Changing a minibinder against a PemK/MazF family toxin

The target is a type II toxin-antitoxin system PemK/MazF family toxin from unclassified Candidatus Riflebacteria, possibly one domain of it.

Target sequence: MTRIKRGSVVLVEVVFSSGFGAKLRPALVISTSEYNKNRGEVIVSGITSNTKQLHDGDTVISEWEKAGLKVPSLATAILQTVKKDRIQKCLGQIDELDFARIEKNISAVIGFSIADKK

Starting binder: DEDEDEDDEKELKKLFKIFKRLQKLVKRLQKLFKDEDDDEEIFMKQLQKASKDGEKIYKEYKKDKDKKFLDDFAEMLEYMEDLIAWILASRKQ

This is the structural model for those sequences.
Amino acid sequence: MTRIKRGSVVLVEVVFSSGFGAKLRPALVISTSEYNKNRGEVIVSGITSNTKQLHDGDTVISEWEKAGLKVPSLATAILQTVKKDRIQKCLGQIDELDFARIEKNISAVIGFSIADKK
Amino acid sequence: DEDEDEDDEKELKKLFKIFKRLQKLVKRLQKLFKDEDDDEEIFMKQLQKASKDGEKIYKEYKKDKDKKFLDDFAEMLEYMEDLIAWILASRKQ
């Protein structure tokens, strides 16, 4: 079993609206190692290849190829708690500089006061 | 309105042509990559499943004309294209 940790880029199974069929979607694990170890779930943010439309909380992934993605991609602030058995594959790990920007952008959307150091 | 049904049927015909071309490509990819690694196997299995699911969604739309099935059919075709691109990118080495 591939080890899933904070910063892992994974493929998650999502069922279509009609209930007929499913697809694999890329996502970024943002929950801590302690959370992931102690529960049957992880918390992920969605990843999209639609880099032309930026919404609040979106972050362009600079090192997408090194992270195991095959096309230029964004990390979104669309969060989900997913069961580990819905994770079908680990593609790689997000670059640390990309992750720091993603965390900052997600935190702003959720309303956490992380960036107030000034 | 009955005119909206005619527009949806025209859209379905366009999507179905694309679907048939993708299904032919799926069969070709199956032959080309029959004995490949497990990483490639998960995407190929997903592509084969998407092909079968696409047929089922198409049939359900033809029965009920519920626009939800038409939307899902279009989404399934995009997914099949993504899977094909992924499979091809993984095998360029």
């Amino acid at each position: 079993m591939t080890r899933i940790k904070r910063g892992s880029v994974v493929l998650v199974e999502v069922v279509f609206s009609s209930g007929f069929g499913a697809k694999l979607r890329p996502a970024l694990v943002i929950s801590t190692s302690e959370y992931n170890k102690n529960r049957g779930e992880v918390i992920v943010s969605g990843i999209t290849s639609n880099t032309k439309q930026l919404h609040d909380g979106d972050t362009v992934i600079s090192e997408w190829e090194k992270a195991g993605l095959k096309v230029p991609s964004l990390a979104t602030a669309i969060l989900q708690t997913v069961k580990k058995d819905r994770i079908q594959k680990c593609l790689g790990q997000i670059d640390e500089l990309d992750f720091a920007r993603i965390e900052k952008n997600i935190s702003a959307v959720i309303g956490f006061s992380i960036a107030d150091k000034k | 309105d009955e005119d909206e049904d005619e527009d949806d049927e025209k859209e379905l015909k366009k999507l179905f042509k694309i679907f048939k071309r993708l299904q032919k490509l799926v069969k070709r990819l199956q032959k080309l990559f029959k004995d490949e690694d497990d990483d490639e196997e998960i995407f190929m299995k997903q592509l084969q499943k998407a092909s079968k699911d696409g047929e089922k969604i198409y049939k359900e739309y033809k029965k009920d004309k519920d626009k939800k099935f038409l939307d899902d059919f279009a989404e399934m075709l995009e997914y099949m294209e993504d899977l094909i691109a992924w499979i091809l990118a993984s095998r360029k080495q």

All structures and outcomes here are computed predictions, not laboratory measurements.

What happens when the starting binder takes Ile42→Pro/Phe69→Met/Asp72→Pro/Glu75→Gln? Result: this mutant is expected to be a far weaker binder, and it cannot be placed reliably on the target. In the starting design, Ile42 rests against target Lys89, Phe69 covers target Ser18 and Phe20, Asp72 hydrogen-bonds to target Ser18, and Glu75 forms a salt bridge with target Lys23. Prolines probably disrupt the second and third helices, though no single change can be blamed.

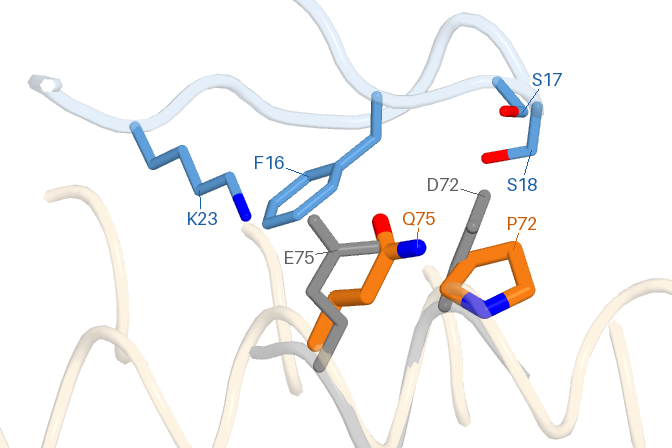
Glu75→Gln and Asp72→Pro by target Phe16, Ser17, Ser18 and Lys23, with old side chains gray, new ones orange and target residues blue. Dashes in these pictures mark polar contacts in a single prediction; the text counts only contacts that most of the models share.

How does the binder take Phe43→Ile/Glu60→Pro/Phe69→Ile/Ala89→Val? Result: the set is predicted to impair binding severely, leaving no trustworthy pose. Originally Phe43 meets target Leu11, Glu60 and Phe69 meet target Phe20, and Ala89 grazes target Lys70. Lost aromatic surface and a proline in the second helix are both plausible causes.

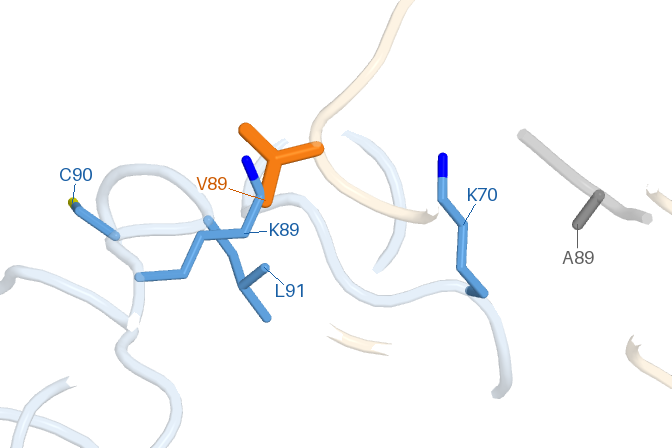
Ala89→Val with target Lys70, Lys89, Cys90 and Leu91.

What about Glu60→Trp alone? Result: predicted binding is essentially unchanged, and the starting design remains the running best. Tryptophan leans on target Phe20 as glutamate does, while binder Lys56 loses touch with that ring. The larger side chain may simply trade one contact for another.

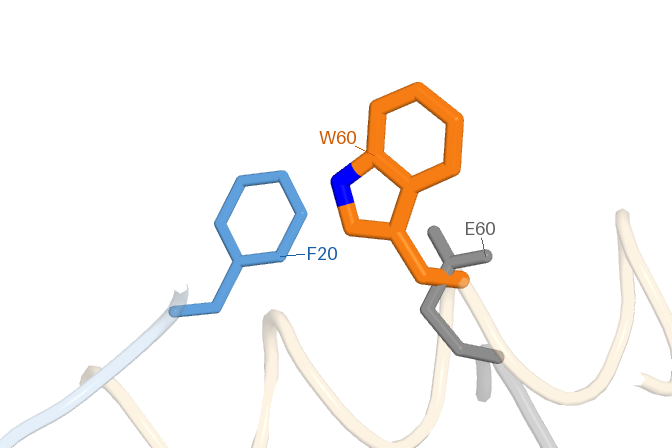
Glu60→Trp beside target Phe20.

Suppose a hydroxyl moves between rings of the third helix, through Phe69→Tyr/Tyr79→Phe? Result: the mutant is expected to be a weaker binder. Tyr69 keeps the contacts with target Ser18 and Phe20. Phe79 still lies against target Lys23 and Leu24, but cannot make tyrosine's hydrogen bond to the Leu24 backbone, a likely cost. Binder Trp86 also parts from target Leu69.

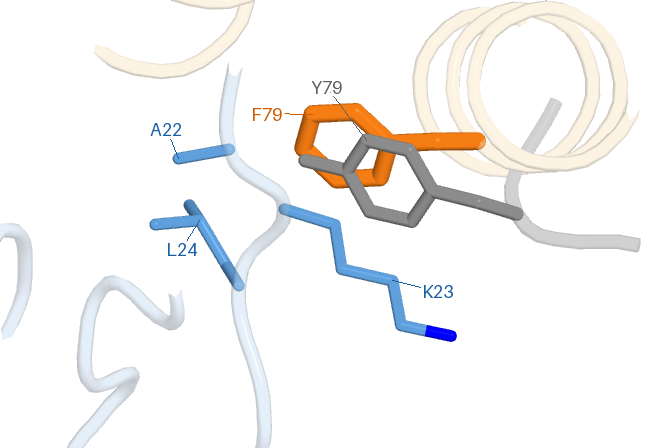
Tyr79→Phe with target Ala22, Lys23 and Leu24.

What does Lys56→Pro do in the second helix? Result: it is predicted to impair binding. Lysine's contact with target Phe20 disappears, and farther away binder Tyr79 slips off target Leu24 and binder Trp86 off target Leu69 and Leu91. Since the Phe20 contact is lost harmlessly with Glu60→Trp, helix distortion is the likelier explanation.

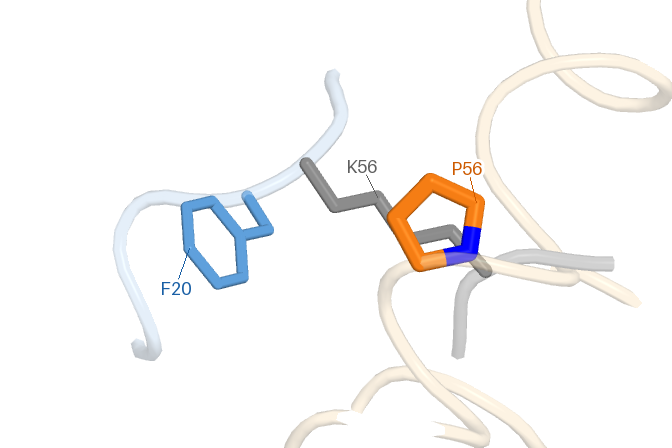
Lys56→Pro near target Phe20.

And Asp72→Gly, in the third helix? Result: a weaker binder is expected. Aspartate lies against target Phe16 and hydrogen-bonds to the side chain and backbone of target Ser18, whereas glycine only brushes that serine. Binder Glu75 picks up hydrogen bonds to target Ser17, apparently too little compensation, and glycine may also loosen the helix.

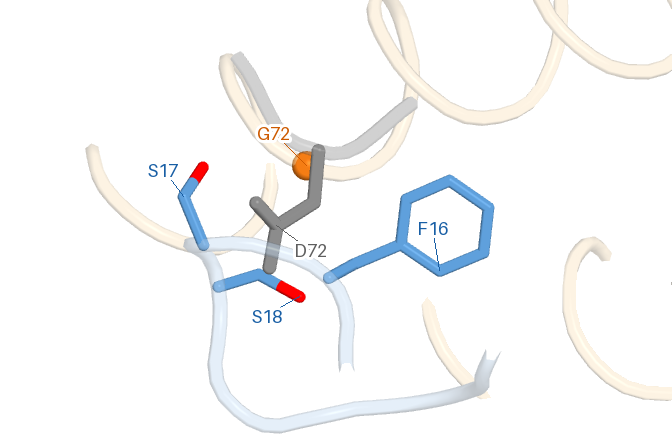
Asp72→Gly with target Phe16, Ser17 and Ser18.

How does Tyr79→Phe fare by itself? Result: this change is predicted to impair binding. The ring stays against target Lys23 and Leu24, but the backbone hydrogen bond goes, and binder Trp86 leaves target Leu69 and Leu91. Removing the hydroxyl is thus enough to do harm without Phe69→Tyr, perhaps because it helps position the third helix.

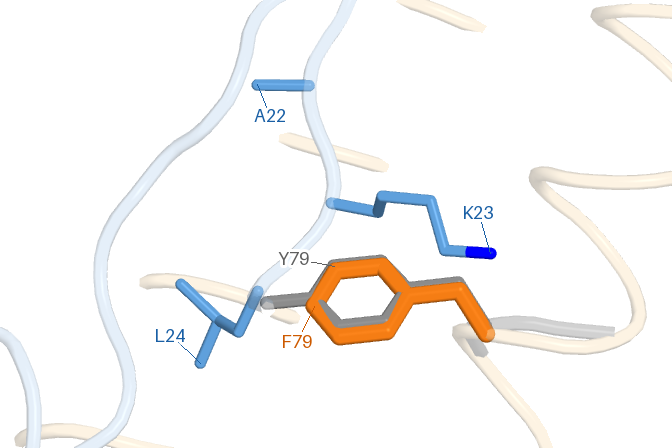
Tyr79→Phe next to target Ala22, Lys23 and Leu24.

What follows from Asp53→Ser/Tyr79→Lys? Result: the pair is expected to give a much weaker binder, with no dependable placement. Asp53 ordinarily touches target Gly21. At position 79, a flexible, positive chain replaces the ring next to target Lys23, so repulsion and poorer packing may contribute.

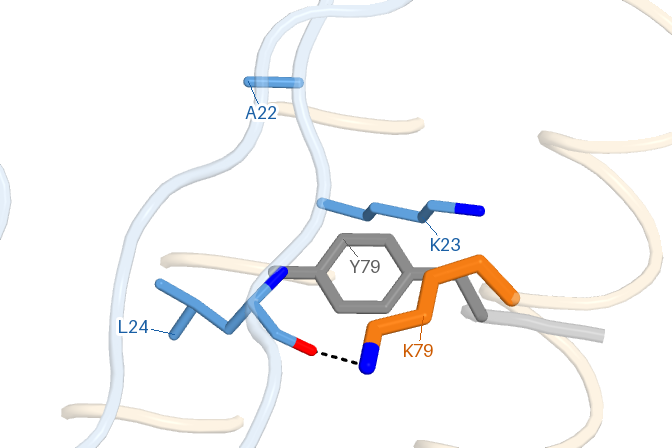
Tyr79→Lys with target Ala22, Lys23 and Leu24.

What if two rings give way to small side chains, in Phe69→Thr/Tyr79→Ala? Result: binding is predicted to be greatly impaired, and the pose is uncertain. Threonine and alanine are probably too short to cover target Phe20 and Leu24 as the rings do. The starting design is still the running best.

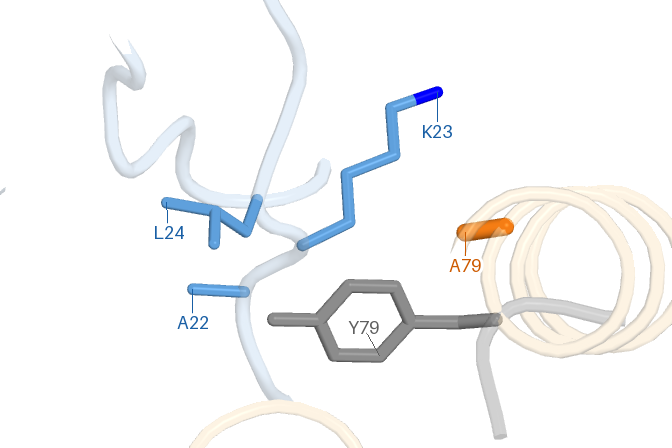
Tyr79→Ala with target Ala22, Lys23 and Leu24.

Where does Asp72→Asn lead, keeping the shape but removing the charge? Result: the mutant is expected to be a weaker binder. Asparagine retains the contact with target Phe16 and the hydrogen bond to the Ser18 side chain, but not the bond to its backbone. Taken with the glycine mutant, this suggests that the target loop prefers a carboxylate, whose oxygens can both accept hydrogen bonds.

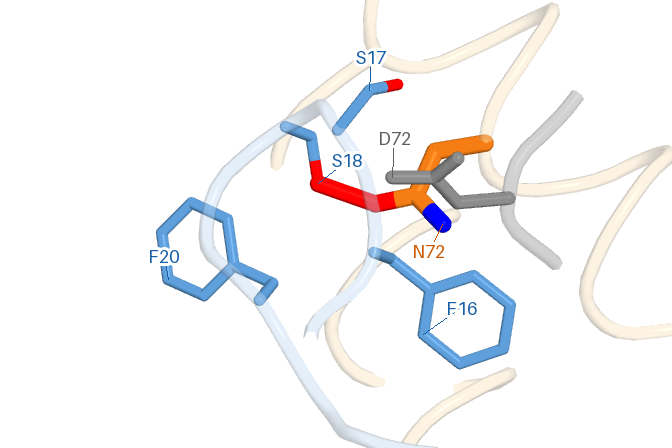
Asp72→Asn with target Phe16, Ser17, Ser18 and Phe20.

What does the second helix make of Ile42→Phe? Result: this change is predicted to improve binding, and the mutant becomes the running best. Isoleucine reaches only target Lys89, while phenylalanine also meets target Leu24 and Gln88. The broad ring seems to fill space over these strands, outweighing a lost contact between binder Lys56 and target Phe20.

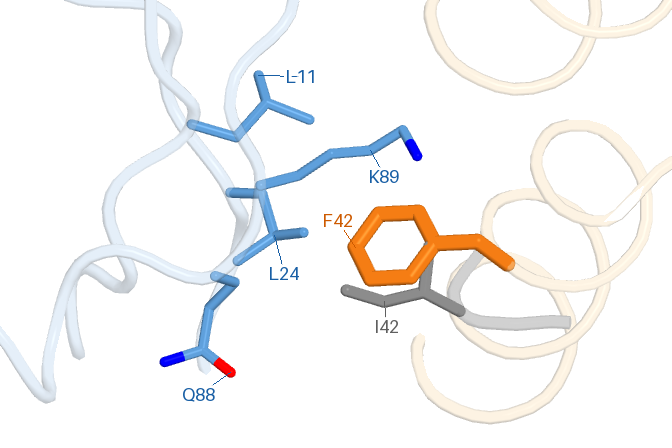
Ile42→Phe with target Leu11, Leu24, Gln88 and Lys89.

Starting from that design, what comes of Phe42→Ala/Asp53→Glu/Ile57→Val/Asp82→Asn? Result: a far weaker binder is expected, with no reliable pose. Alanine removes the new ring, and valine shortens a side chain that touches target Phe16 and Phe20. Lost hydrophobic packing is a reasonable guess, but the changes at Asp53, beside target Gly21, and Asp82, which has no lasting target contact, cannot be excluded.

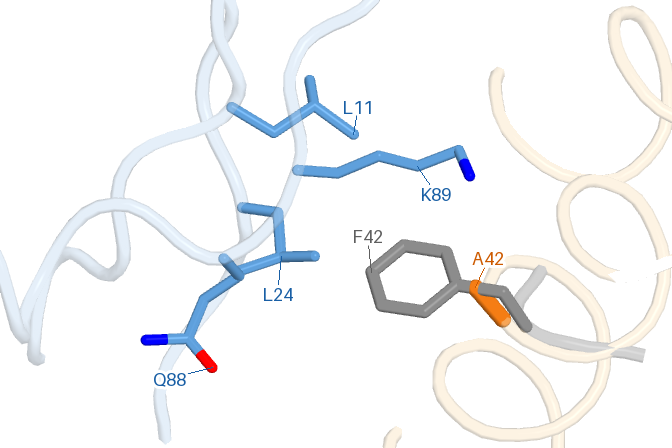
Phe42→Ala with target Leu11, Leu24, Gln88 and Lys89.

How about Tyr79→His/Ala85→Val? Result: predicted binding stays about level, so the running best stands. Histidine lies against target Lys23 and Leu24 without the backbone hydrogen bond, Val85 makes a faint new contact with target Val71, and binder Trp86 loses target Leu91. The hydrogen bond is therefore not indispensable. A polar ring may suit the site, or valine may offset a loss; the contacts do not settle it.

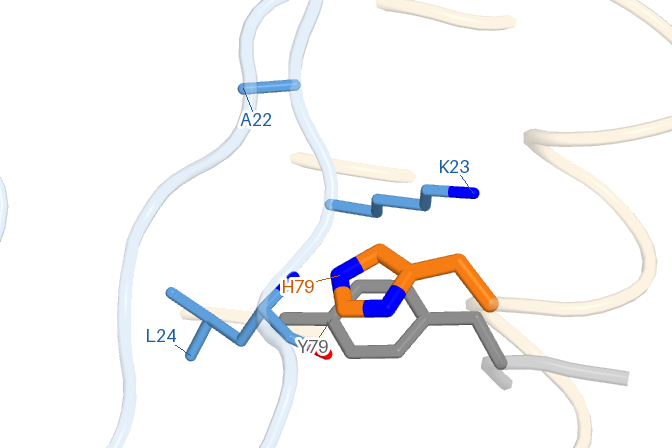
Tyr79→His with target Ala22, Lys23 and Leu24.

What is the effect of Asp3→Glu/Lys14→Arg/Ile57→Phe/Met76→Ala? Result: the mutant is expected to be a stronger binder, and all four changes pass into the running best. Positions 3 and 14, in the first helix, stay clear of the target. Phe57 meets target Phe16 and Phe20 as isoleucine does, and Ala76 still touches Phe16. Binder Asp72 gains a hydrogen bond to the target Ser17 backbone and Lys56 returns to Phe20, while binder Phe42, Asp53 and Glu60 lose target Gln88, Gly21 and Phe20 respectively. Perhaps alanine makes room for the larger ring and the target loop settles better, but no change is tested alone.

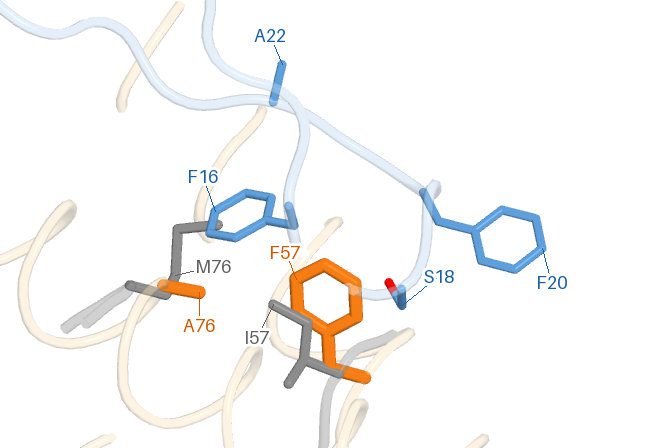
Ile57→Phe and Met76→Ala with target Phe16, Ser18, Phe20 and Ala22.

How does this design respond to Asp39→Glu/Phe43→Leu/Glu75→Ser/Tyr79→Asp? Result: the combination is predicted to impair binding heavily, and no convincing pose emerges. Serine cannot keep Glu75's salt bridge to target Lys23, and the rings facing target Leu11 and Leu24 are gone. Even the conservative change at 39 could disturb a salt bridge to target Lys89, so the cause may be shared.

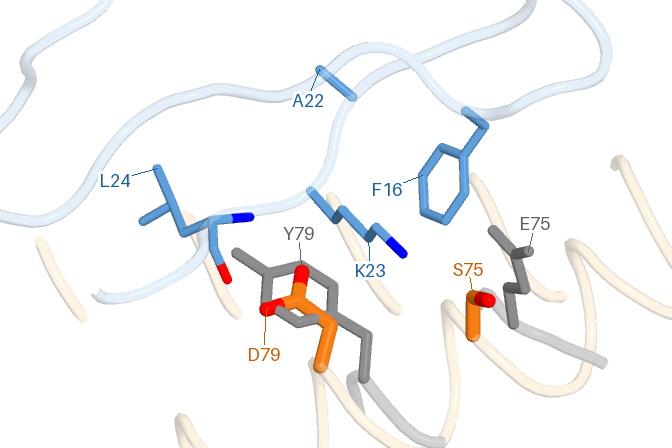
Tyr79→Asp and Glu75→Ser with target Phe16, Ala22, Lys23 and Leu24.

What about Ser90→Gly, toward the end of the third helix? Result: binding is expected to be about the same, and the change is not kept. Serine only skims target Lys70 and glycine has no lasting contact, so this edge position appears to contribute little.

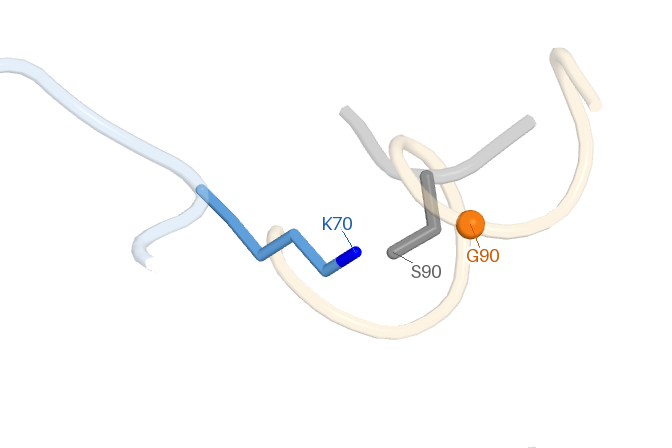
Ser90→Gly near target Lys70.

What does the branched side chain of Tyr79→Ile bring? Result: a much weaker binder is predicted. Isoleucine touches target Phe16 and Lys23 but gives up target Leu24, both the packing and the hydrogen bond. Binder Ala76 leaves Phe16, and a new hydrogen bond from binder Lys49 to the target Ala22 backbone does not rescue the mutant. Since phenylalanine and histidine both reach Leu24 and fare less badly, a flat ring probably matters more than hydrophobicity alone.

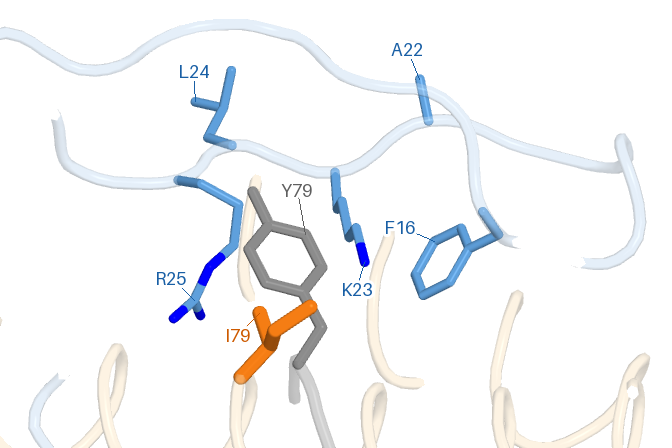
Tyr79→Ile with target Phe16, Ala22, Lys23, Leu24 and Arg25.

What happens with Asp1→Ser/Asp82→Met? Result: the pair is predicted to improve binding and joins the running best. Position 1 has no lasting target contact either way. Met82, in the third helix, lightly touches target Leu24 and Arg25, where aspartate has no steady partner. Replacing a charge near the leucine with a nonpolar chain may help, though such slight contact explains little and the changes are not separated.

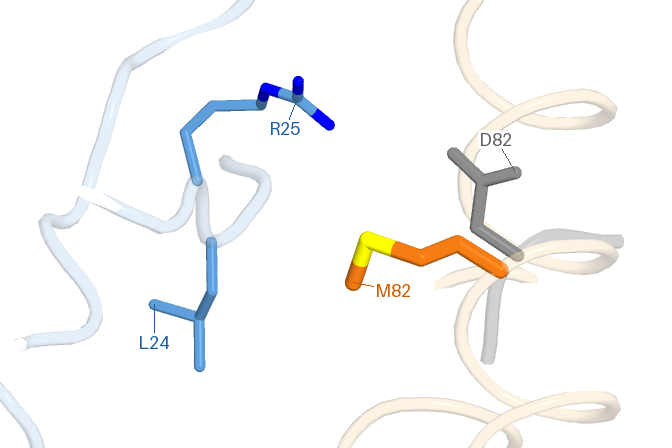
Asp82→Met with target Leu24 and Arg25.

That mutant is the best overall and is expected to be a far stronger binder than the start. It carries Asp1→Ser/Asp3→Glu/Lys14→Arg/Ile42→Phe/Ile57→Phe/Met76→Ala/Asp82→Met.

Final binder: SEEEDEDDEKELKRLFKIFKRLQKLVKRLQKLFKDEDDDEEFFMKQLQKASKDGEKFYKEYKKDKDKKFLDDFAEALEYMEMLIAWILASRKQ

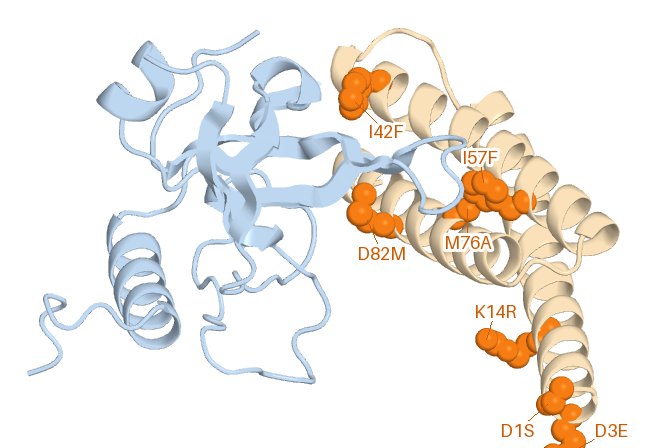
The whole final complex, with the target pale blue, the binder pale orange and side chains that differ from the start as orange spheres.

So what does this target want? The predictions favor aromatic side chains on the binder's second and third helices. Phe42, against target Leu24 and Lys89, is the one gain traced to a single change. At 79 they favor tyrosine, which covers target Lys23 and Leu24 and bonds to the backbone; histidine is tolerated alongside Val85. Binder Phe57 and Phe69 meet the target's Phe16 to Phe20 loop, with Phe57 favored in company with a small Ala76. Binder Phe43 and Trp86 cover the patch around target Leu11, though neither is tested alone.

Among polar contacts, the predictions favor aspartate at 72 for hydrogen bonds to target Ser17 and Ser18, and the best design retains binder Asp39 and Glu75 opposite target Lys89 and Lys23. Methionine at 82 may help, while 60 and 90 tolerate the changes tried. They disfavor proline within the interface helices, glycine or asparagine at 72, and the loss of the hydroxyl or, worse, the ring of Tyr79.